Tuning an antibody Fv against cyclin-dependent kinase 2-associated protein 1

A lone histidine, the only one in this target, sits in a helix amid arginines and isoleucines, with a glutamate-rich helix earlier in the chain. The target is cyclin-dependent kinase 2-associated protein 1, and the binder is an antibody Fv. Every structure and binding effect here is a model prediction, not an experimental finding.

Target: MQAMSTTSNQVPQSKYAELLVIIEELGKEIRPTYAGSKSAMERLKRGIIHARGLVRECLAETERNARS

Starting Fv: VH: EVQLQQSGPELVKPGASVKMSCKASGYDFTEYEMHWVKQKPGQGLEWIGYILPLFVSIKYNEKFKGKATLTSDKSSSTAYMELSSLASEDSAVYYCARLYQGLPFDYWGQGTLVTVSA VL: NIMMTQSPSSLAVSAGEKVTMSCKSSQSLFDPFHRRNSLAWYQQKPGQSPKLLIYWVSTRYSGVPDRFTGSGSGTDFTLTISSVQAEDLAVYYCHQSLTDSTFGGGTKLEIK

The predicted pose of the binder on its target:
């Protein structure tokens, strides 16, 4: 679903790269959120949910790869 | 199998309040924003606000602050909107619609008709 | 607050004709988390709830016929119906979901 100029490589590697991008973007929202920006806080909350979804995908792929 | 079932139509008098519901099924209620949208007869869509149950996070369109109150009940997967101090301009169909991670509204309720009449 | 402007407000065409409608945003809709523009199109037939047609500018939602095409970039977006059918009688709304939600005023499509 989410695409970040990704390759069609190994699914764990592709999803992991997406996760790293989301983590970086979340980091950009931390300081504005602590400074009181409501818009940054809302973006952070949505990004956290997105990251949770990507972590679940990464975990599932890791489990499939471990069985092979 | 995702469904948003809204409560039935309401006929109310000016000055009263009404509380409507939107019951969700077929997905994780807590991770989706539940948005509310107003549509007066023959007019366009107007965003009211949302509640995100996971963080108990609520945001209102400034135009509806003091008019609408959004709540939810995680145990019943139900979102609620209460409209207060009703007037004729509040007569409309009110929709609930879910939204995930800034994606679009992929599922909508059937709408709740509110009619304010003396 | 992001403003969404649709044009035209209404139009009427014969079945089989191509229809194009416009949506403009007052600022960028780019979502860095999805790396997409958070722009969607909805169809609302008379007496019905809105239904999702297109999201991320050009991605068709499941079950949406190929005749519906979304395009655009920056702040200018277009919905095209390549060969209008009688069942396409509806009002079409564009929508941004970047930070909150804002709808365009709608484009009413009538079939002659």
């Amino acid at each position: 679903m989410q695409a970040m100029s990704t390759t069609s490589n190994q699914v764990p590697q592709s999803k992991y790269a997406e996760l790293l991008v989301i983590i970086e973007e979340l980091g950009k929202e931390i300081r504005p959120t602590y400074a009181g920006s409501k818009s940054a806080m809302e973006r952070l909350k949505r990004g956290i949910i997105h990251a949770r979804g990507l972590v679940r995908e990464c975990l599932a792929e890791t489990e499939r790869n471990a069985r092979s | 199998e995702v469904q948003l079932q809204q409560s039935g139509p309401e006929l109310v008098k000016p000055g009263a309040s009404v509380k409507m519901s939107c019951k969700a099924s077929g997905y994780d209620f807590t991770e989706y924003e539940m948005h509310w949208v107003k549509q007066k007869p023959g007019q366009g869509l107007e965003w009211i606000g949302y509640i995100l149950p996971l963080f108990v996070s609520i945001k209102y369109n400034e135009k509806f602050k003091g008019k609408a109150t959004l709540t939810s009940d995680k145990s019943s997967s139900t979102a609620y909107m209460e409209l207060s101090s009703l007037a004729s301009e509040d007569s409309a169909v009110y929709y609930c619609a879910r939204l995930y991670q800034g994606l679009p509204f992929d599922y909508w309720g059937q709408g709740t008709l509110v009619t304010v009449s003396a | 607050n992001i403003m969404m402007t649709q044009s035209p407000s209404s139009l009427a065409v014969s079945a089989g004709e191509k229809v194009t409608m416009s949506c403009k945003s007052s600022q960028s809709l780019f979502d860095p988390f999805h790396r997409r523009n958070s722009l969607a199109w909805y169809q609302q037939k008379p007496g019905q709830s809105p239904k999702l047609l297109i999201y991320w500018v050009s991605t068709r939602y499941s079950g949406v016929p190929d005749r519906f095409t979304g395009s655009g970039s920056g702040t200018d977006f277009t919905l095209t119906i390549s060969s209008v059918q009688a069942e396409d009688l509806a009002v079409y709304y564009c929508h941004q979901s970047l930070t909150d939600s804002t709808f365009g005023g709608g484009t009413k499509l009538e079939i002659k």

Numbering runs sequentially along each chain, without an antibody scheme. Binder residues are marked VH or VL, and unmarked ones, such as that histidine, H50, are the target's. The starting Fv, which the model cannot place reliably, is the current lead until a mutant outranks it.

Making VH Y50N, F55D, L99K and L103S renders the binder less sticky toward the target in the prediction. Large hydrophobic side chains in CDR-H2 and CDR-H3 turn polar, but with neither version reliably docked, no contacts explain the decline.

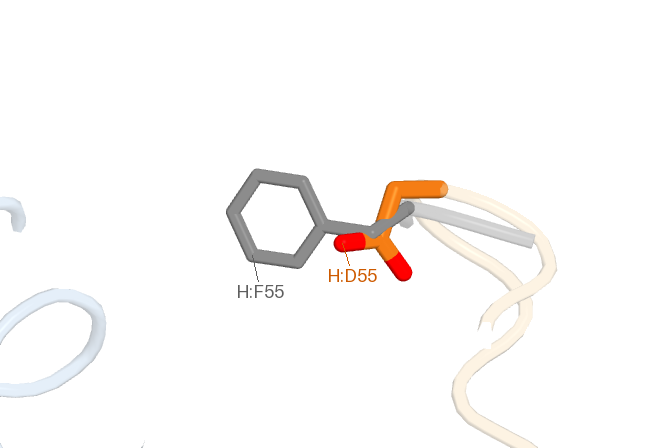
VH F55D, with the old binder laid onto the new pose and no target residue near enough to draw; close-ups show old side chains gray, new ones orange and target residues blue. These views use one predicted model apiece and draw its polar contacts as dashes; the text counts only contacts that most of the models share.

After VH L52E and VL R36K, the binder is predicted to bind more loosely. One change charges CDR-H2 and the other keeps a positive charge in CDR-L1; the placement stays uncertain.

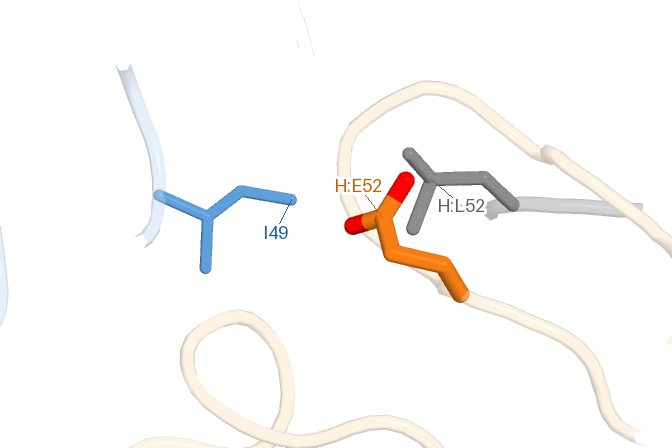
VH L52E with the target's I49.

Versus the current lead, the mutant with VH G102E and VL H34E, R36Y and S97Q is predicted to bind worse. Added negative charge might seem to suit an arginine-rich helix, yet no dependable complex emerges.

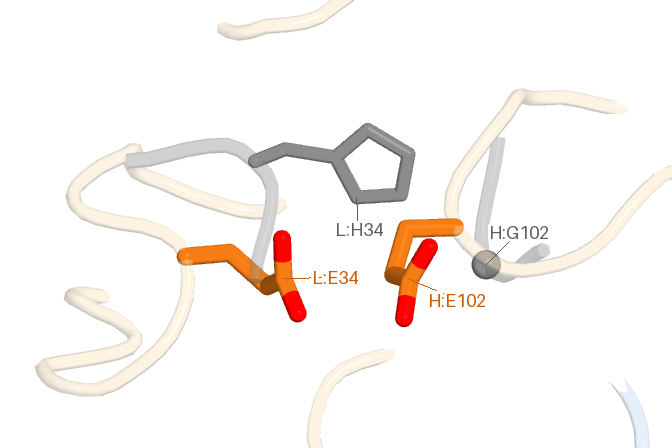
VL H34E and VH G102E, with the old binder laid onto the new pose and no target residue in range.

What VH Y100V and Q101L with VL T99Y produce is weaker predicted binding. CDR-H3 becomes more aliphatic and CDR-L3 gains a ring, again without a trustworthy pose to interpret.

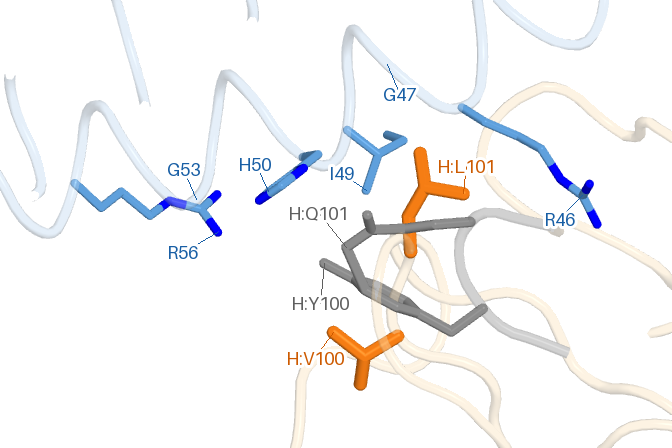
VH Q101L and Y100V with the target's R46, G47, I49, H50, G53 and R56.

Pairing VH Q101Y with VL F33M makes the modelled binder far stickier, and this becomes the current lead. A credible pose appears. VH Y101, in CDR-H3, lies against R46 and G47, while VL M33, in CDR-L1, reaches I22, E25, L26 and G47. Glycine leaves room for a ring, and flexible methionine may fit between the helices better than phenylalanine, though the two contributions cannot be separated.

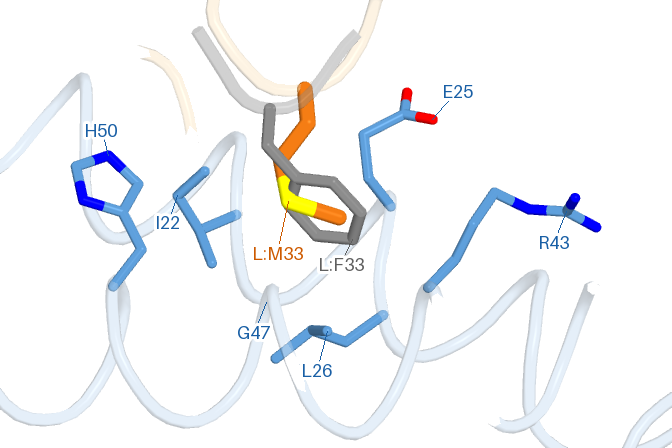
VL F33M with the target's I22, E25, L26, R43, G47 and H50.

After VH F55E and VL H34T, binding is expected to be looser. The CDR-H2 phenylalanine covers K45, I48 and I49, whereas glutamate holds nothing steadily, and threonine only grazes H50, where VL H34 rests. New hydrogen bonds from VH Y100 and Y101 apparently cannot repay the lost packing.

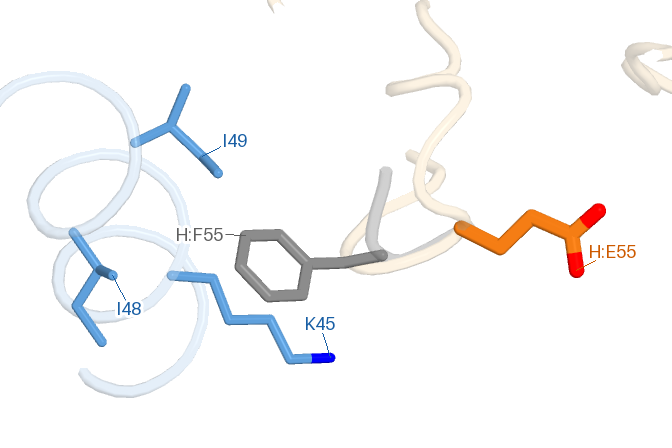
VH F55E with the target's K45, I48 and I49.

Against the current lead, VH E31P, Y50W, L52F and Y101F together are predicted to bind worse. The pose becomes unreliable. Proline cannot make the salt bridges of VH E31 to R52 and R56, tryptophan lacks the hydroxyl with which VH Y50 can hydrogen-bond to E42, and the side chains against I49 and G47 change too. Any of these could matter.

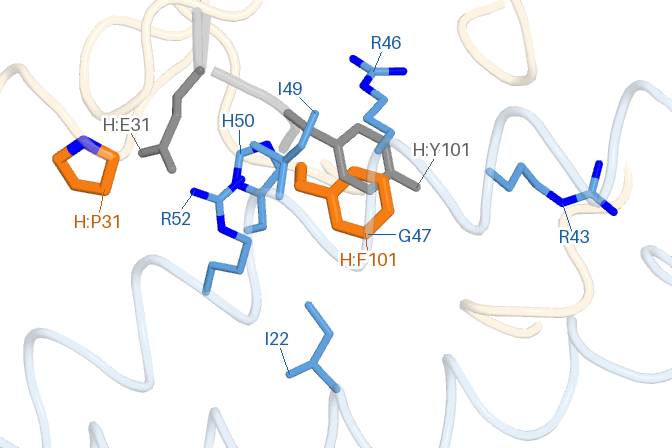
VH Y101F and E31P with the target's I22, R43, R46, G47, I49, H50 and R52.

What VH L52D, L99Q and Y101G yield is much weaker predicted binding. The leucine against I49 becomes charged, the one brushing R46 becomes polar, and the ring over R46 and G47 disappears. Stripping so much nonpolar surface plausibly explains why the Fv no longer docks convincingly.

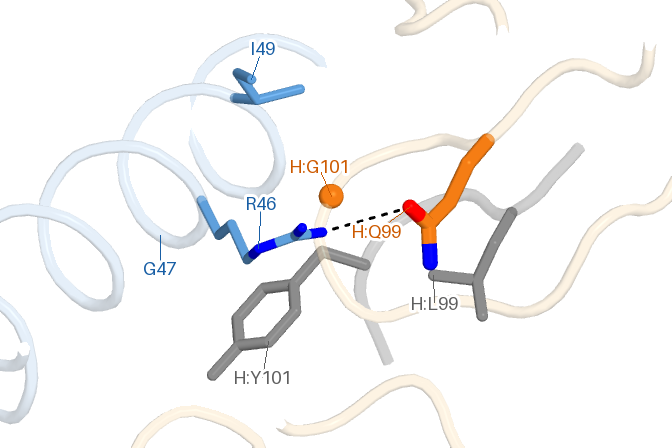
VH Y101G and L99Q with the target's R46, G47 and I49.

Introducing VH F55L and Y101K leaves the binder far less sticky by prediction. Again the pose dissolves. Leucine offers the I48 and I49 patch less surface than phenylalanine, and lysine brings positive charge to where tyrosine meets R46.

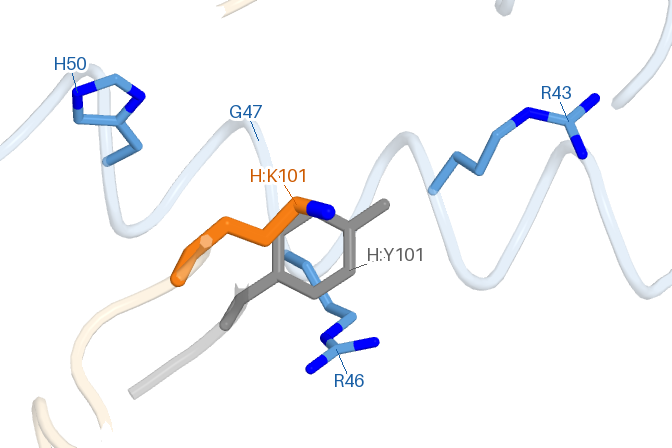
VH Y101K with the target's R43, R46, G47 and H50.

After VH L52Q and VL M33R, the Fv is predicted to bind more loosely. Glutamine still lies against I49. Arginine finds a salt bridge to E29, but gives up methionine's contacts with L26 and G47 and sits near the like-charged R43. The pose shifts, and VH E31 loses its bridge to R52, so the new ion pair seems a poor trade.

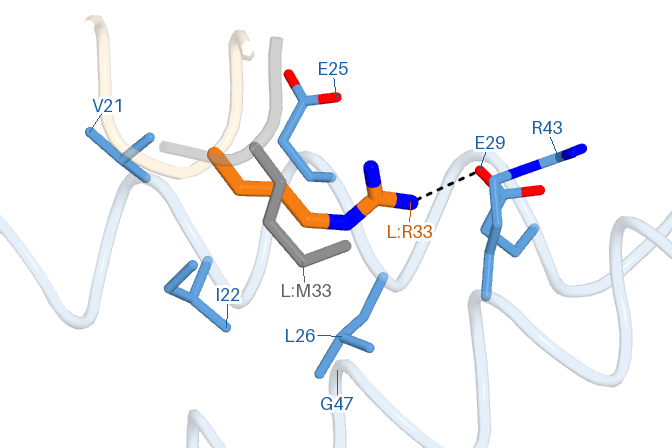
VL M33R with the target's V21, I22, E25, L26, E29, R43 and G47.

Versus the current lead, VH D28I with E31D is predicted to bind better, and both changes are kept. In CDR-H1, isoleucine settles against R56 where aspartate had no stable partner, while the shorter acid at VH 31 leaves I49 but still bridges R52 and R56. The arginine seems able to use both a nonpolar neighbour and a countercharge. The Fv also shifts, bringing VH L54 onto R52 and VL R35 into a salt bridge with E25.

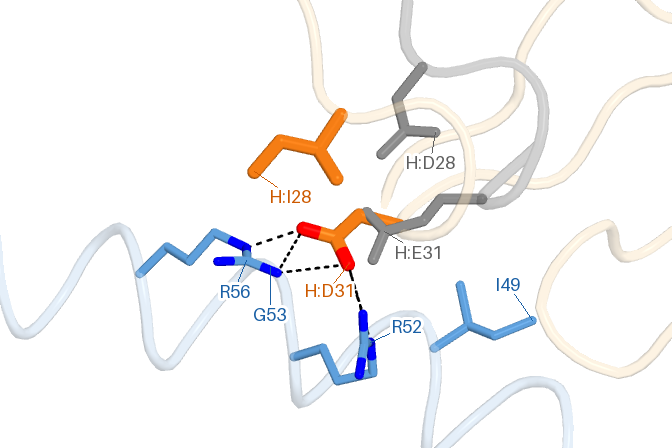
VH E31D and D28I with the target's I49, R52, G53 and R56.

What VH P104V with VL P32S and S97A produces is tighter predicted binding, and the mutant takes over as the current lead. Direct contacts explain little: valine has no steady partner, serine skims V21 and E25 as proline does, and alanine just reaches R46. Removing prolines may let the loops resettle, since VH Y32 now meets G53 and VH Y101 hydrogen-bonds to K15.

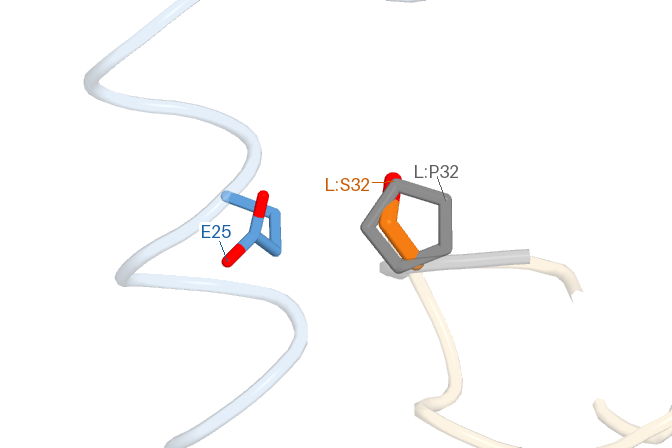
VL P32S with the target's E25.

Combining VH L54Q and L99I with VL S32Y and S58A renders the modelled binder much less sticky. Glutamine keeps I49 but trades packing against R52 for a hydrogen bond, and VH F55 slips off I48. VH 99 and VL 32 lose light contacts with H50 and V21 respectively, while VL 58 stays unengaged. A loosened CDR-H2 patch is a plausible cause.

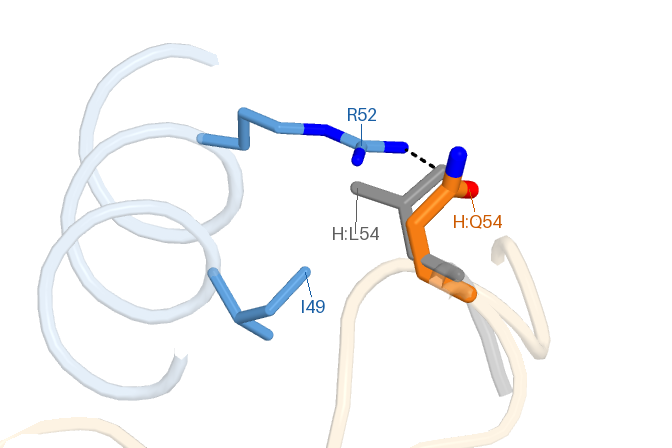
VH L54Q with the target's I49 and R52.

After VH F55A and VL S32N, binding is expected to be far looser. Alanine scarcely reaches K45 and abandons I48 and I49, and the VH Y50 hydrogen bond to E42 goes too. VL 32 is marginal either way, so suspicion falls on the missing ring, consistent with the decline of every mutant that replaces it.

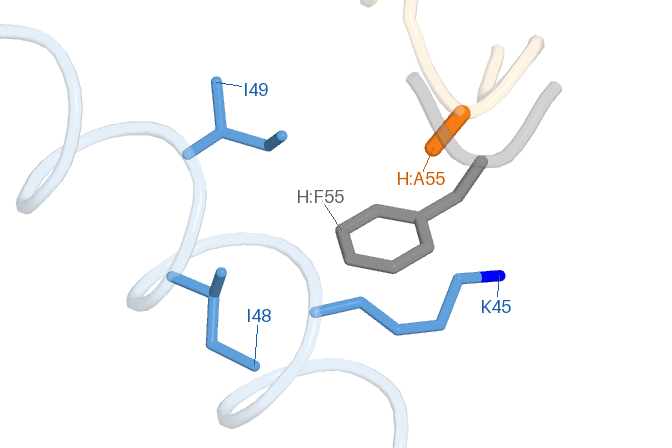
VH F55A with the target's K45, I48 and I49.

Compared with the current lead, VH P53A and I58T with VL D100S are expected to bind about equally well. None of these positions holds the target before or after. Packing gained by VH L52 on I49 and VH K59 on E42 brings no clear benefit, and the changes are not kept.

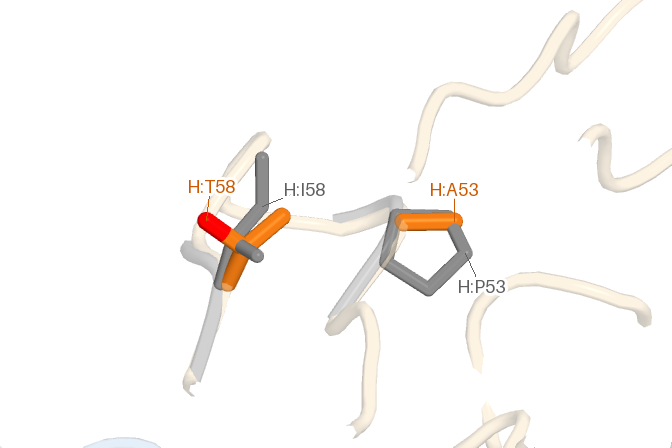
VH P53A and I58T, with no target residue close enough to draw.

What VH V56D with VL N37I, L98V and T99D gives is tighter predicted binding, making this the current lead. None of the new side chains has a steady target contact, and VL 99 even loses a backbone hydrogen bond to R46. The benefit may be indirect, through CDR-L1: VL R36 gains a salt bridge to E18, VL R35 lies against E25, and VL M33 returns to G47.

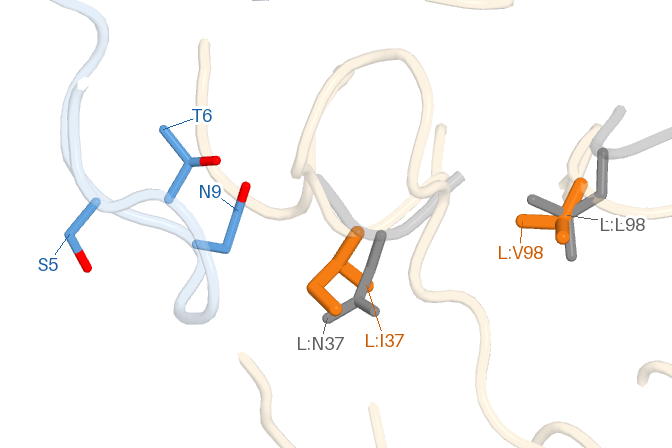
VL N37I and L98V with the target's S5, T6 and N9.

Making VH L99K and L103V renders the binder less sticky in the model. Both CDR-H3 leucines meet H50, the second only lightly. Lysine instead puts its charge near R46, valine falls out of contact, and VH E33 stops packing against H50. Repulsion and a less enclosed histidine probably both contribute.

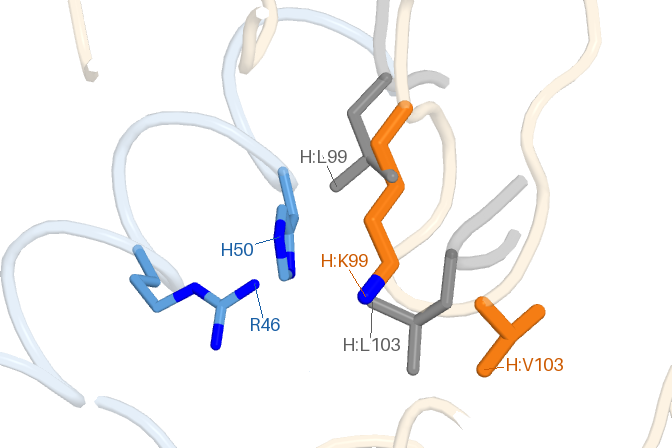
VH L99K and L103V with the target's R46 and H50.

The best design overall carries VH D28I, E31D, V56D, Q101Y and P104V with VL P32S, F33M, N37I, S97A, L98V and T99D. It is predicted to bind far better than the start, through a confidently modelled interface.

Final Fv: VH: EVQLQQSGPELVKPGASVKMSCKASGYIFTDYEMHWVKQKPGQGLEWIGYILPLFDSIKYNEKFKGKATLTSDKSSSTAYMELSSLASEDSAVYYCARLYYGLVFDYWGQGTLVTVSA VL: NIMMTQSPSSLAVSAGEKVTMSCKSSQSLFDSMHRRISLAWYQQKPGQSPKLLIYWVSTRYSGVPDRFTGSGSGTDFTLTISSVQAEDLAVYYCHQAVDDSTFGGGTKLEIK

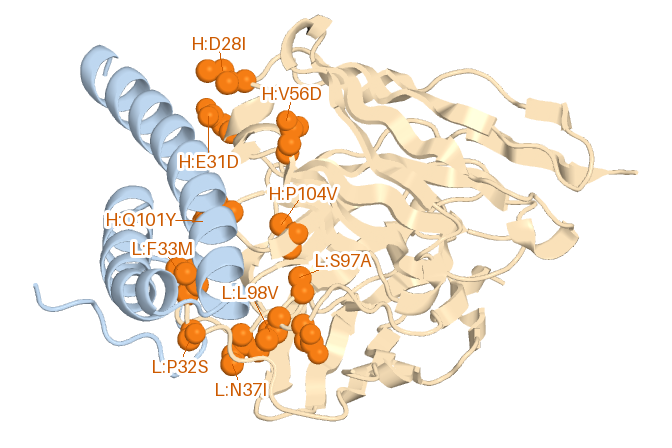
The whole final complex, with the target pale blue, the binder pale orange and side chains that differ from the start as orange spheres.

The predictions favor a binder that spans both helices and encloses H50, using leucine at VH 99 and hydrogen-bonding side chains at VH E33 and VL H34. The patch of K45, I48 and I49 wants the aromatic VH F55, supported by leucines at VH 52 and 54. VL M33 supplies flexible packing against L26 and G47. Tyrosine is the favored residue at VH 101, where it ends up against E18 and L54, and VH Y50 hydrogen-bonds to E42.

Around that core, the models favor matched charges: acids at VH 31 for R52 and R56 and at VH 33 for R46, nonpolar VH I28 alongside R56, and arginines at VL 35 and 36 for E24, E25 and E18. They disfavor positive charge near R43 or R46, shrinking VH 55, and polar replacements in the hydrophobic CDR-H2 patch. Because every change arrives with others, these preferences are inferences from the pattern across mutants.